Antibody Fv variants against a nucleotidyltransferase domain-containing protein

The starting design is an antibody Fv modelled against a nucleotidyltransferase domain-containing protein from Pseudomonadota, on a surface of helices, strands and loops. All structures and binding changes here come from computation, with nothing measured at the bench.

Target: MLTEPLRELLSHFHSIKSAFVYGSVAKGTDTERSDIDLMVVGDNLNLSELYSAAQNAEMRLGRKVSPTFLSPEEWQRKASQKGSFVRKVSTLPKIFLIGSEKDLQAWASKN

Starting design: VH: QITLKESGPTLVKPTQTLTLTCTFSGFSLSNSQILLSWIRQPPGKALEWLASILSDDVKFYNPSLKSRLTVTKDTSKNQVVLTMTNMDPVDTATYYCARSTPRYIDYWGQGTLVTVSS VL: DIQMTQSPSSLSTSVGDRVTITCRASQDVFNFLAWYQQKPGKAPKLLIYDADILESGVASRFSGSGSGTDFTFTISSLQPEDVATYFCQQSFRLPWTFGQGTKLEIK

Folding the sequences together gives this model.
């Protein structure tokens, strides 16, 4: 429900391979003032259009959306890096908007 | 050959509006991956990010200063303009324009010192 | 806002010595951290991004490490031209925030 405006807006981007909400919203510990932390993984992302979509979602939701953009290659590389985002989120709750946990696991496969 | 240069007044009175122009060359803001950012440094203090512009519709402002800042671009002149209203002596700083990505700031202008004084 | 705290605030050491500067973020910034060198009266220069990637054209004696909240910047063997102030910067969340700087001098 809280994530539906984001899912709708992001569905128009072919370049997105995976997108998910994490942080307090995904854990269910958020408040009305909590940011919506959004991860977007894809190749050749159009950041201007993606930031515009995030800002549109902010207006609809009345909550700040904090997006982070990574390529699949960067995701794979960081899978072996201690303390990286990839390592930390492997065990944490995620709400997928595009794709699934299987996509992330496939990219994080061993070198 | 990536260059950026700040221009504008070096002395501003309290309450006045500061307008700074960044003229750049060697890259284009039509690339959706490149931002033009404004950063300031008060004498002897840490750098403070002010604003970034990616496109006419995508701009970012430091929330602590958002009501006072406007950034616009003129791609025909390779220029970005920062406007900061209601200047105060605490706003005395060196102001930089810079090229950046969402991850880092890789090319900086030489900076311009703006003094806010009666 | 994510606060960035550097240690030490100043450091005086000898040519050839190993220099270590630390940066702590008040929140997890993963590896979205950069290091800059700033000489007096000059603009900052990017040395390292993504915590440990050396910018093109930067001397190999400079390095970075860490992730999450604790980061380290190292000069393996101090050279006279390395006298400067060094800053960390997080880029995980807006507003981008900088450490207060570490002033490096030669004894």
């Amino acid at each position: 429900m809280l994530t539906e405006p984001l899912r709708e807006l992001l569905s128009h981007f072919h370049s997105i391979k995976s997108a998910f909400v994490y942080g307090s919203v995904a854990k269910g510990t958020d408040t009305e003032r909590s940011d919506i932390d959004l991860m977007v993984v894809g190749d050749n992302l159009n950041l201007s259009e993606l930031y515009s979509a995030a800002q549109n979602a902010e207006m609809r939701l009345g909550r700040k959306v904090s997006p982070t953009f990574l390529s699949p290659e960067e995701w794979q590389r960081k899978a072996s890096q201690k303390g990286s985002f990839v390592r930390k989120v492997s065990t944490l709750p995620k709400i997928f908007l595009i794709g699934s946990e299987k996509d992330l696991q496939a990219w994080a496969s061993k070198n | 050959q990536i260059t950026l240069k700040e221009s504008g007044p070096t002395l501003v009175k309290p309450t006045q509006t500061l307008t700074l122009t960044c003229t750049f060359s060697g890259f284009s803001l039509s690339n959706s991956q490149i931002l033009l950012s404004w950063i300031r440094q008060p004498p002897g203090k840490a750098l403070e990010w002010l604003a970034s512009i990616l496109s006419d519709d995508v701009k970012f402002y430091n929330p602590s200063l958002k009501s006072r800042l406007t950034v616009t671009k003129d791609t025909s002149k390779n220029q970005v303009v920062l406007t900061m209203t209601n200047m105060d002596p605490v706003d005395t700083a060196t102001y930089y324009c810079a090229r950046s990505t969402p991850r880092y700031i890789d090319y900086w202008g030489q900076g311009t010192l703006v003094t806010v004084s009666s | 806002d994510i606060q960035m705290t550097q240690s030490p605030s100043s450091l005086s050491t000898s040519v050839g010595d190993r220099v270590t500067i630390t940066c702590r973020a008040s929140q997890d910034v993963f590896n979205f951290l950069a290091w800059y060198q700033q000489k007096p009266g000059k603009a900052p220069k990017l040395l390292i991004y993504d915590a440990d990637i050396l910018e093109s054209g930067v001397a190999s004696r400079f390095s970075g490490s860490g992730s999450g909240t604790d980061f380290t910047f190292t000069i393996s063997s101090l050279q006279p031209e390395d006298v400067a102030t060094y800053f960390c910067q997080q880029s995980f969340r807006l507003p981008w925030t900088f450490g207060q700087g570490t002033k490096l001098e030669i004894k």

Binder residues carry H: or L: for the heavy or light chain, target residues have no prefix, and numbering is sequential along each chain.

CDR-H2 lies along the target helix bearing L47, S48 and Y51, while H:R103 of CDR-H3 reaches E74 and the backbone of F69. The light chain sets L:F30 against F85 and K88, and L:F32 against T68. Salt bridges join L:D28 to K88 and L:R93 to D35 and D37. Each trial starts from the best design so far, and only improvements are carried forward.

1. With L:F32Y, the binder is predicted to be far weaker than the starting design. This CDR-L1 phenylalanine rests on T68, and the tyrosine variant cannot be placed reliably. There may be no room for a hydroxyl, or no partner to repay its burial.

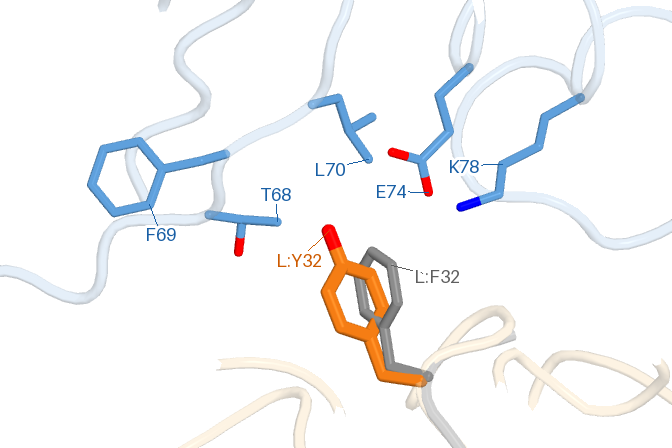
L:F32Y is laid onto the earlier pose near T68, F69, L70, E74 and K78, with the old side chain gray, the new one orange and target residues blue. Each close-up shows one of several predicted models, with close polar atoms joined by dashes; the text goes by what most predictions agree on, which may be fewer bonds.

2. For predicted binding, L:R93N is very harmful. The CDR-L3 arginine pairs with D35 and D37, and no convincing complex emerges with asparagine, which is neutral and perhaps too short to hydrogen-bond to those carboxylates instead.

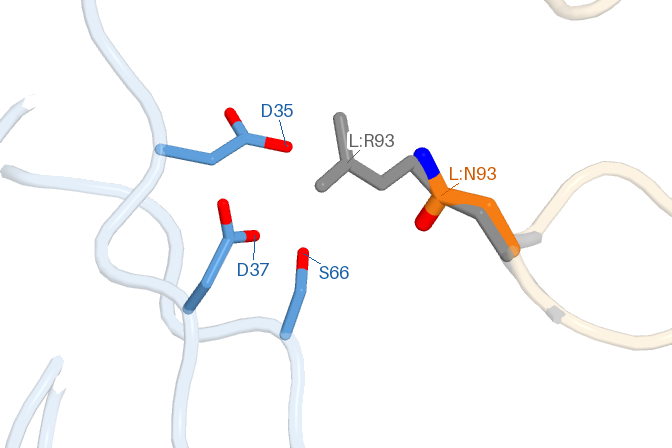
L:R93N is laid onto the earlier pose beside D35, D37 and S66.

3. H:P102W is predicted to be strongly detrimental. The compact CDR-H3 proline sits against L47. The variant's pose is uncertain, but an indole is probably too bulky to fit against this helix.

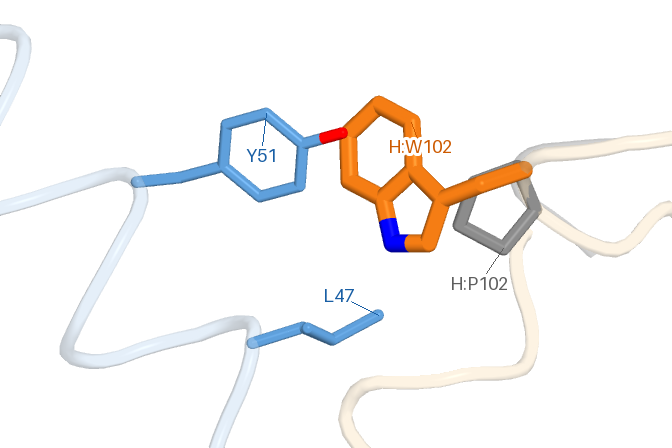
H:P102W is laid onto the earlier pose near L47 and Y51.

4. H:D56G seems to enhance modelled affinity greatly, and it is kept. Neither residue at this CDR-H2 position makes a steady target contact, so any explanation is indirect. The H:K59 backbone gains a hydrogen bond to Q55, while H:L54 comes off L47 and H:V58 off Y51. Glycine may let the turn relax, or losing the charge may help.

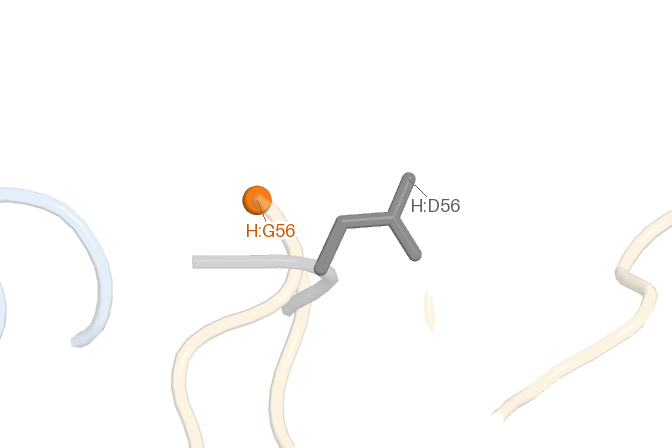
H:D56G is shown with the old binder laid onto the new pose and no target residue close enough to draw.

5. H:R103Y + L:D28P + L:F32K sharply reduces expected binding. The original residues hold F69 and E74, pair with K88, and cover T68 and F85, respectively. Losing salt bridges and putting lysine on a largely nonpolar patch could both be costly, but without a dependable pose the blame cannot be divided.

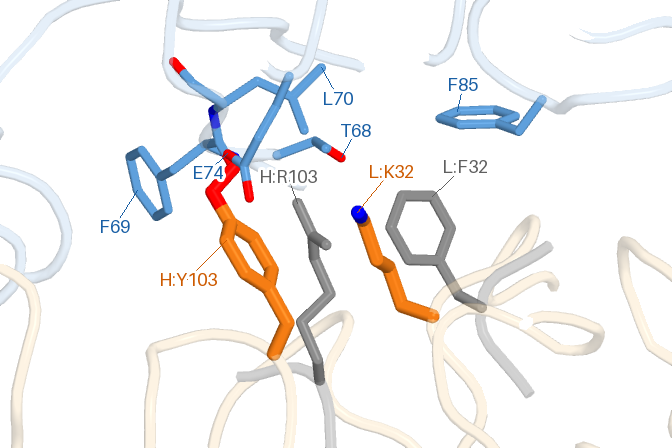
H:R103Y and L:F32K appear with T68, F69, L70, E74 and F85.

6. The L:F30I binder is predicted to be weaker than the best design so far. Isoleucine keeps F85 but loses K88, suggesting that a flat ring spans the two better. L:R93 also loses its salt bridge to D35, L:S67 its hydrogen bond to G83, and L:F32 its contact with F85. New light-chain contacts with Y22, T68 and L70 apparently do not compensate.

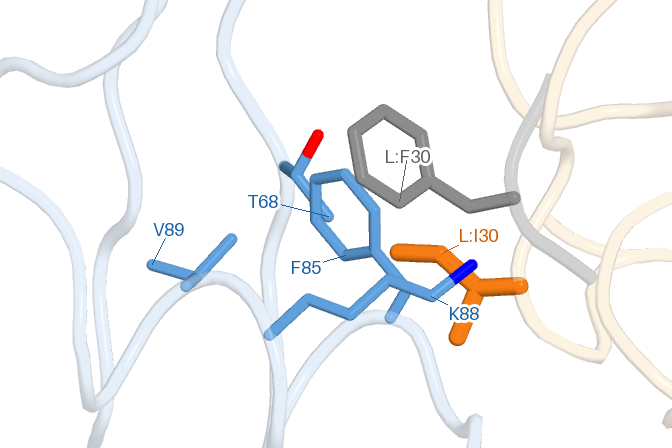
L:F30I appears among T68, F85, K88 and V89.

7. For computed binding, H:L54T + H:S55H + H:V58N is very harmful. Beforehand, H:L54 lies on S48 and Y51, H:S55 hydrogen-bonds to S48, and H:V58 touches S52. The variant has no trustworthy placement. A more polar CDR-H2 with a bulky histidine may fit the helix poorly, though no single mutation is isolated.

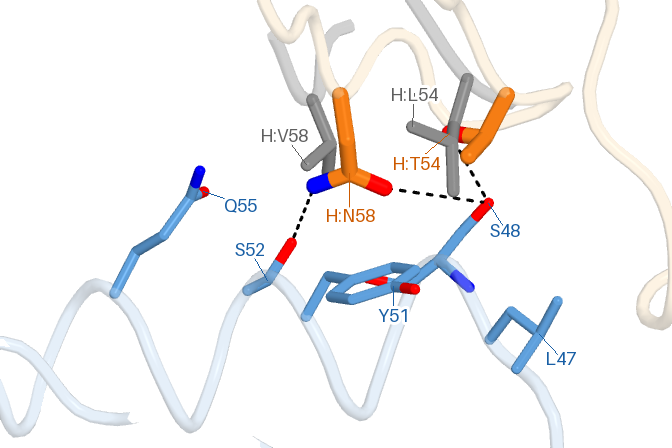
H:V58N and H:L54T appear with L47, S48, Y51, S52 and Q55.

8. H:Q33N + H:R103Y + L:F92Y is predicted to be neutral. In CDR-H1, H:N33 keeps the hydrogen bond to the L45 backbone and adds one to that of L47. H:Y103 still bonds to F69 but gives up the E74 salt bridge, while L:Y92 turns a marginal position into a hydrogen bond with Y22 and a contact with F85. Gains may offset losses, and H:R103Y now looks less likely to explain trial 5 alone.

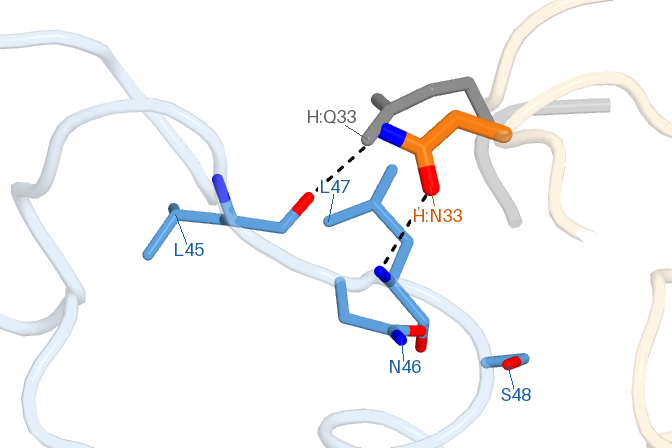
H:Q33N appears beside L45, N46, L47 and S48.

9. L:N31D seems to enhance predicted affinity, and it joins H:D56G in the best design so far. The CDR-L1 asparagine only grazes K78 and F85, whereas aspartate forms a salt bridge with K78 and rests on S84. As the two side chains are nearly the same size, charge is the likely cause.

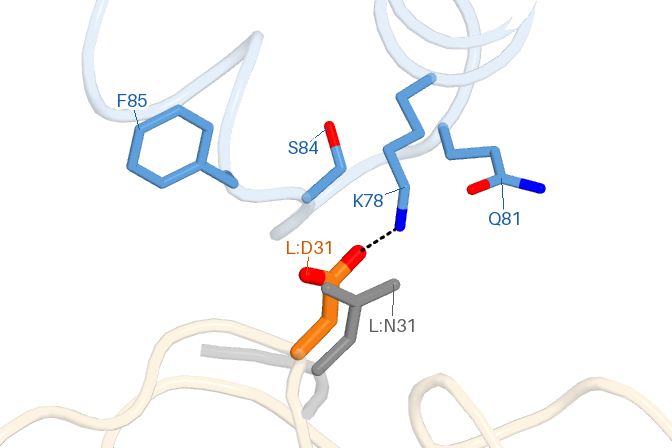
L:N31D appears with K78, Q81, S84 and F85.

10. H:V58L reduces modelled binding. Valine here touches S48 and S52, and leucine trades S52 for Y51. The hydrogen bonds from H:K59 to Q55 and from H:R103 to F69 disappear, so the longer side chain may be nudging the heavy chain out of position.

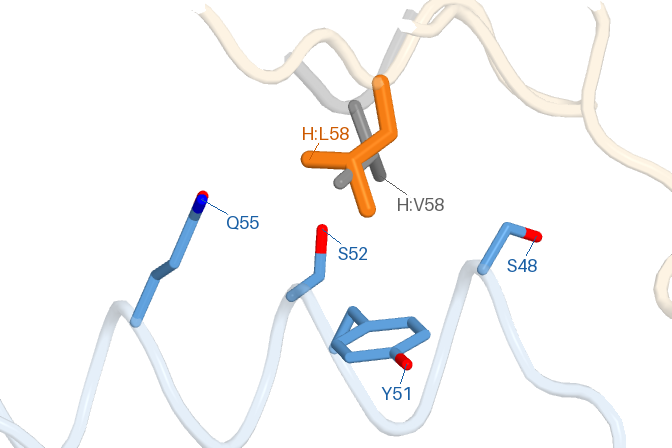
H:V58L appears alongside S48, Y51, S52 and Q55.

11. With L:F30Y, predicted binding is comparable to that of the best design so far. Tyrosine lies against F85 and K88 just as phenylalanine does. Set beside the isoleucine result, this suggests that the ring matters and the hydroxyl adds little.

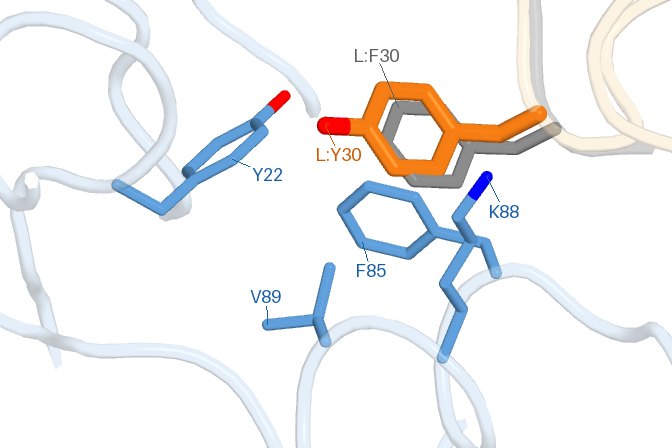
L:F30Y appears among Y22, F85, K88 and V89.

12. For expected binding, L:D50Q is inconsequential. The CDR-L2 aspartate forms a salt bridge with K78, which glutamine only brushes. L:D31 already pairs with that lysine, perhaps making another acid redundant.

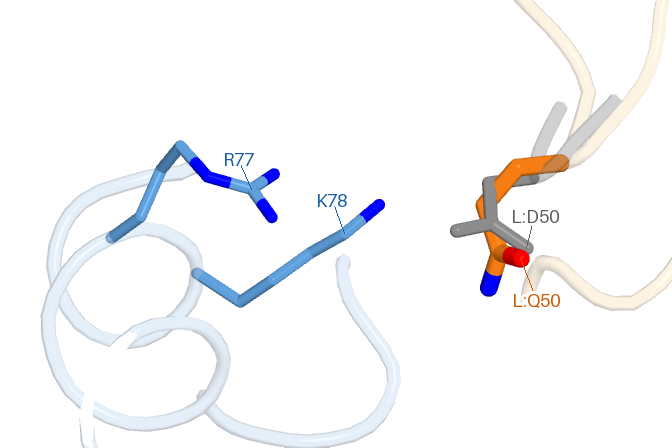
L:D50Q appears near R77 and K78.

13. H:Q33A is predicted to be neutral. Glutamine hydrogen-bonds to the L45 backbone and leans on L47, while alanine scarcely reaches L47. The lost bond may be worth little more than the bonds to water that replace it.

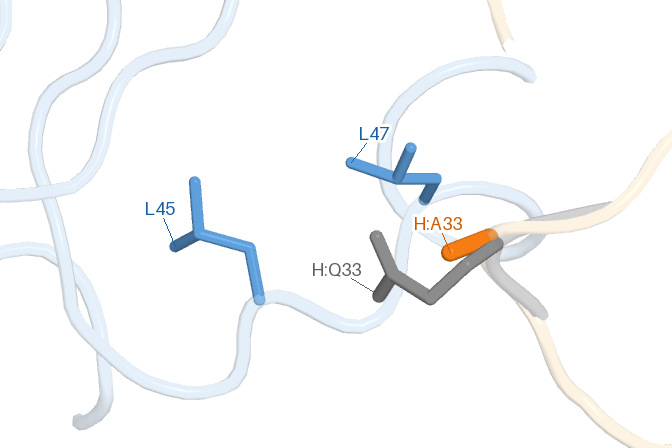
H:Q33A appears with L45 and L47.

14. L:R93H seems to leave computed affinity intact. Histidine replaces the salt bridges to D35 and D37 with hydrogen bonds, stays against D35 and also touches S66. Given the asparagine result, reaching these acids with a donor appears to matter more than a full positive charge.

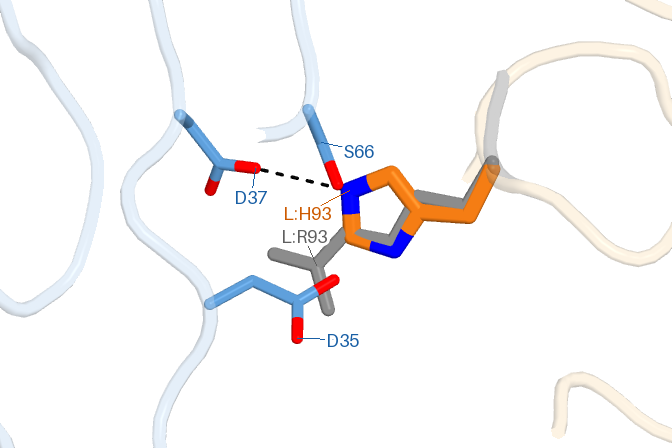
L:R93H appears beside D35, D37 and S66.

15. On its own, L:F92Y does essentially nothing to predicted binding. The CDR-L3 phenylalanine skims Y22, D37 and T68, and tyrosine adds a hydrogen bond to Y22. That bond may only just repay the desolvation of the hydroxyls.

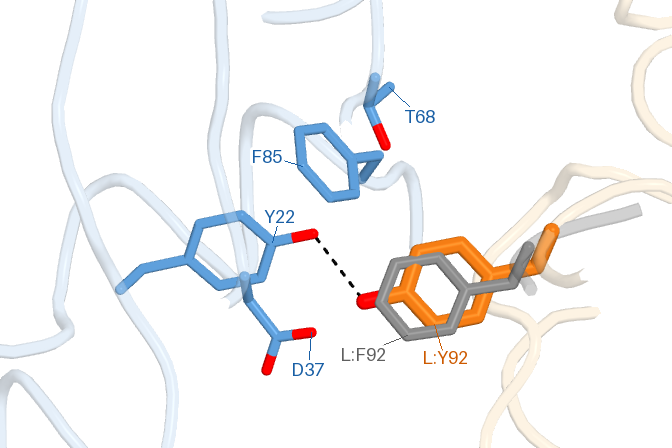
L:F92Y appears with Y22, D37, T68 and F85.

16. The binder with H:F60L + H:P102A + L:D31E is predicted to be stronger, and all three mutations are kept. H:L60 still lies on Y51, while H:A102 largely withdraws from the proline's contacts with L47 and Y51. The longer L:E31 retains K78 and S84, and now touches F85 and hydrogen-bonds to its backbone. Elsewhere, H:S32 and H:S55 gain backbone hydrogen bonds to L47 and S48, respectively, and H:L54 returns to L47, although H:Q33 no longer presses on L47 nor L:S67 on G83. Smaller heavy-chain residues may seat the helix better, and glutamate's reach may help, but their contributions cannot be separated.

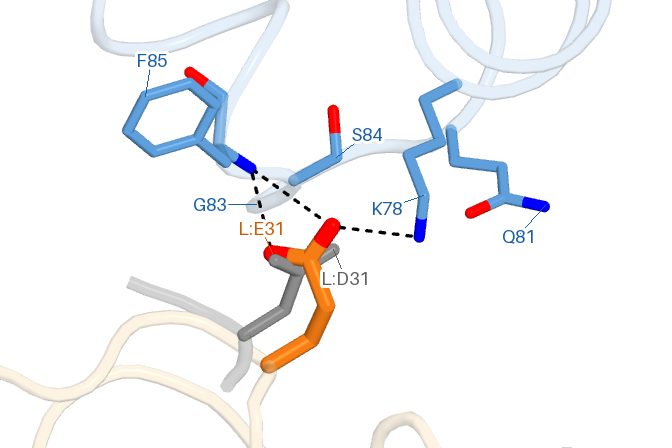
L:D31E appears with K78, Q81, G83, S84 and F85.

The best design overall carries H:D56G + H:F60L + H:P102A + L:N31E. It is predicted to bind far better than the start, and its interface is modelled with confidence.

Final design: VH: QITLKESGPTLVKPTQTLTLTCTFSGFSLSNSQILLSWIRQPPGKALEWLASILSGDVKLYNPSLKSRLTVTKDTSKNQVVLTMTNMDPVDTATYYCARSTARYIDYWGQGTLVTVSS VL: DIQMTQSPSSLSTSVGDRVTITCRASQDVFEFLAWYQQKPGKAPKLLIYDADILESGVASRFSGSGSGTDFTFTISSLQPEDVATYFCQQSFRLPWTFGQGTKLEIK

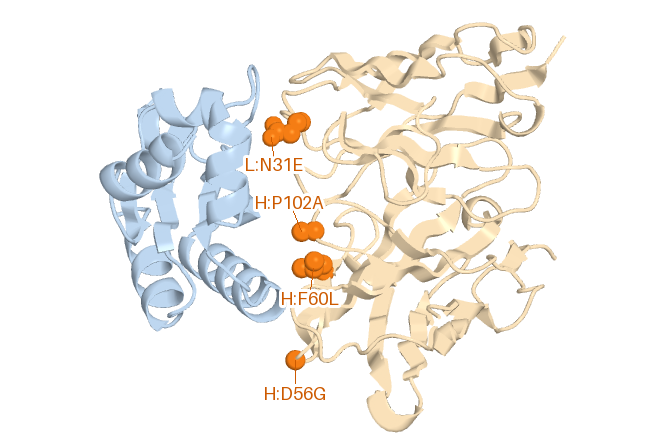
The whole final complex shows the target in pale blue, the binder in pale orange and side chains that differ from the start as orange spheres.

Along the target's L47 to Q55 helix, the predictions favor modest nonpolar side chains and backbone hydrogen bonds: H:L54, H:S55 and H:V58, with glycine at H:56 and, as part of a combined change, H:L60 and H:A102. On the light chain they favor an aromatic ring at L:30 over F85 and K88, an acid at L:31 for K78, phenylalanine at L:32 on T68, and arginine or histidine at L:93 to reach D35 and D37. A donor at H:103 for the F69 backbone also looks worth keeping, whereas H:33, L:50 and L:92 tolerate the changes tried. The predictions argue against extra bulk at H:58 or H:102, a polar remodelling of the CDR-H2 face, isoleucine at L:30, tyrosine at L:32 and asparagine at L:93.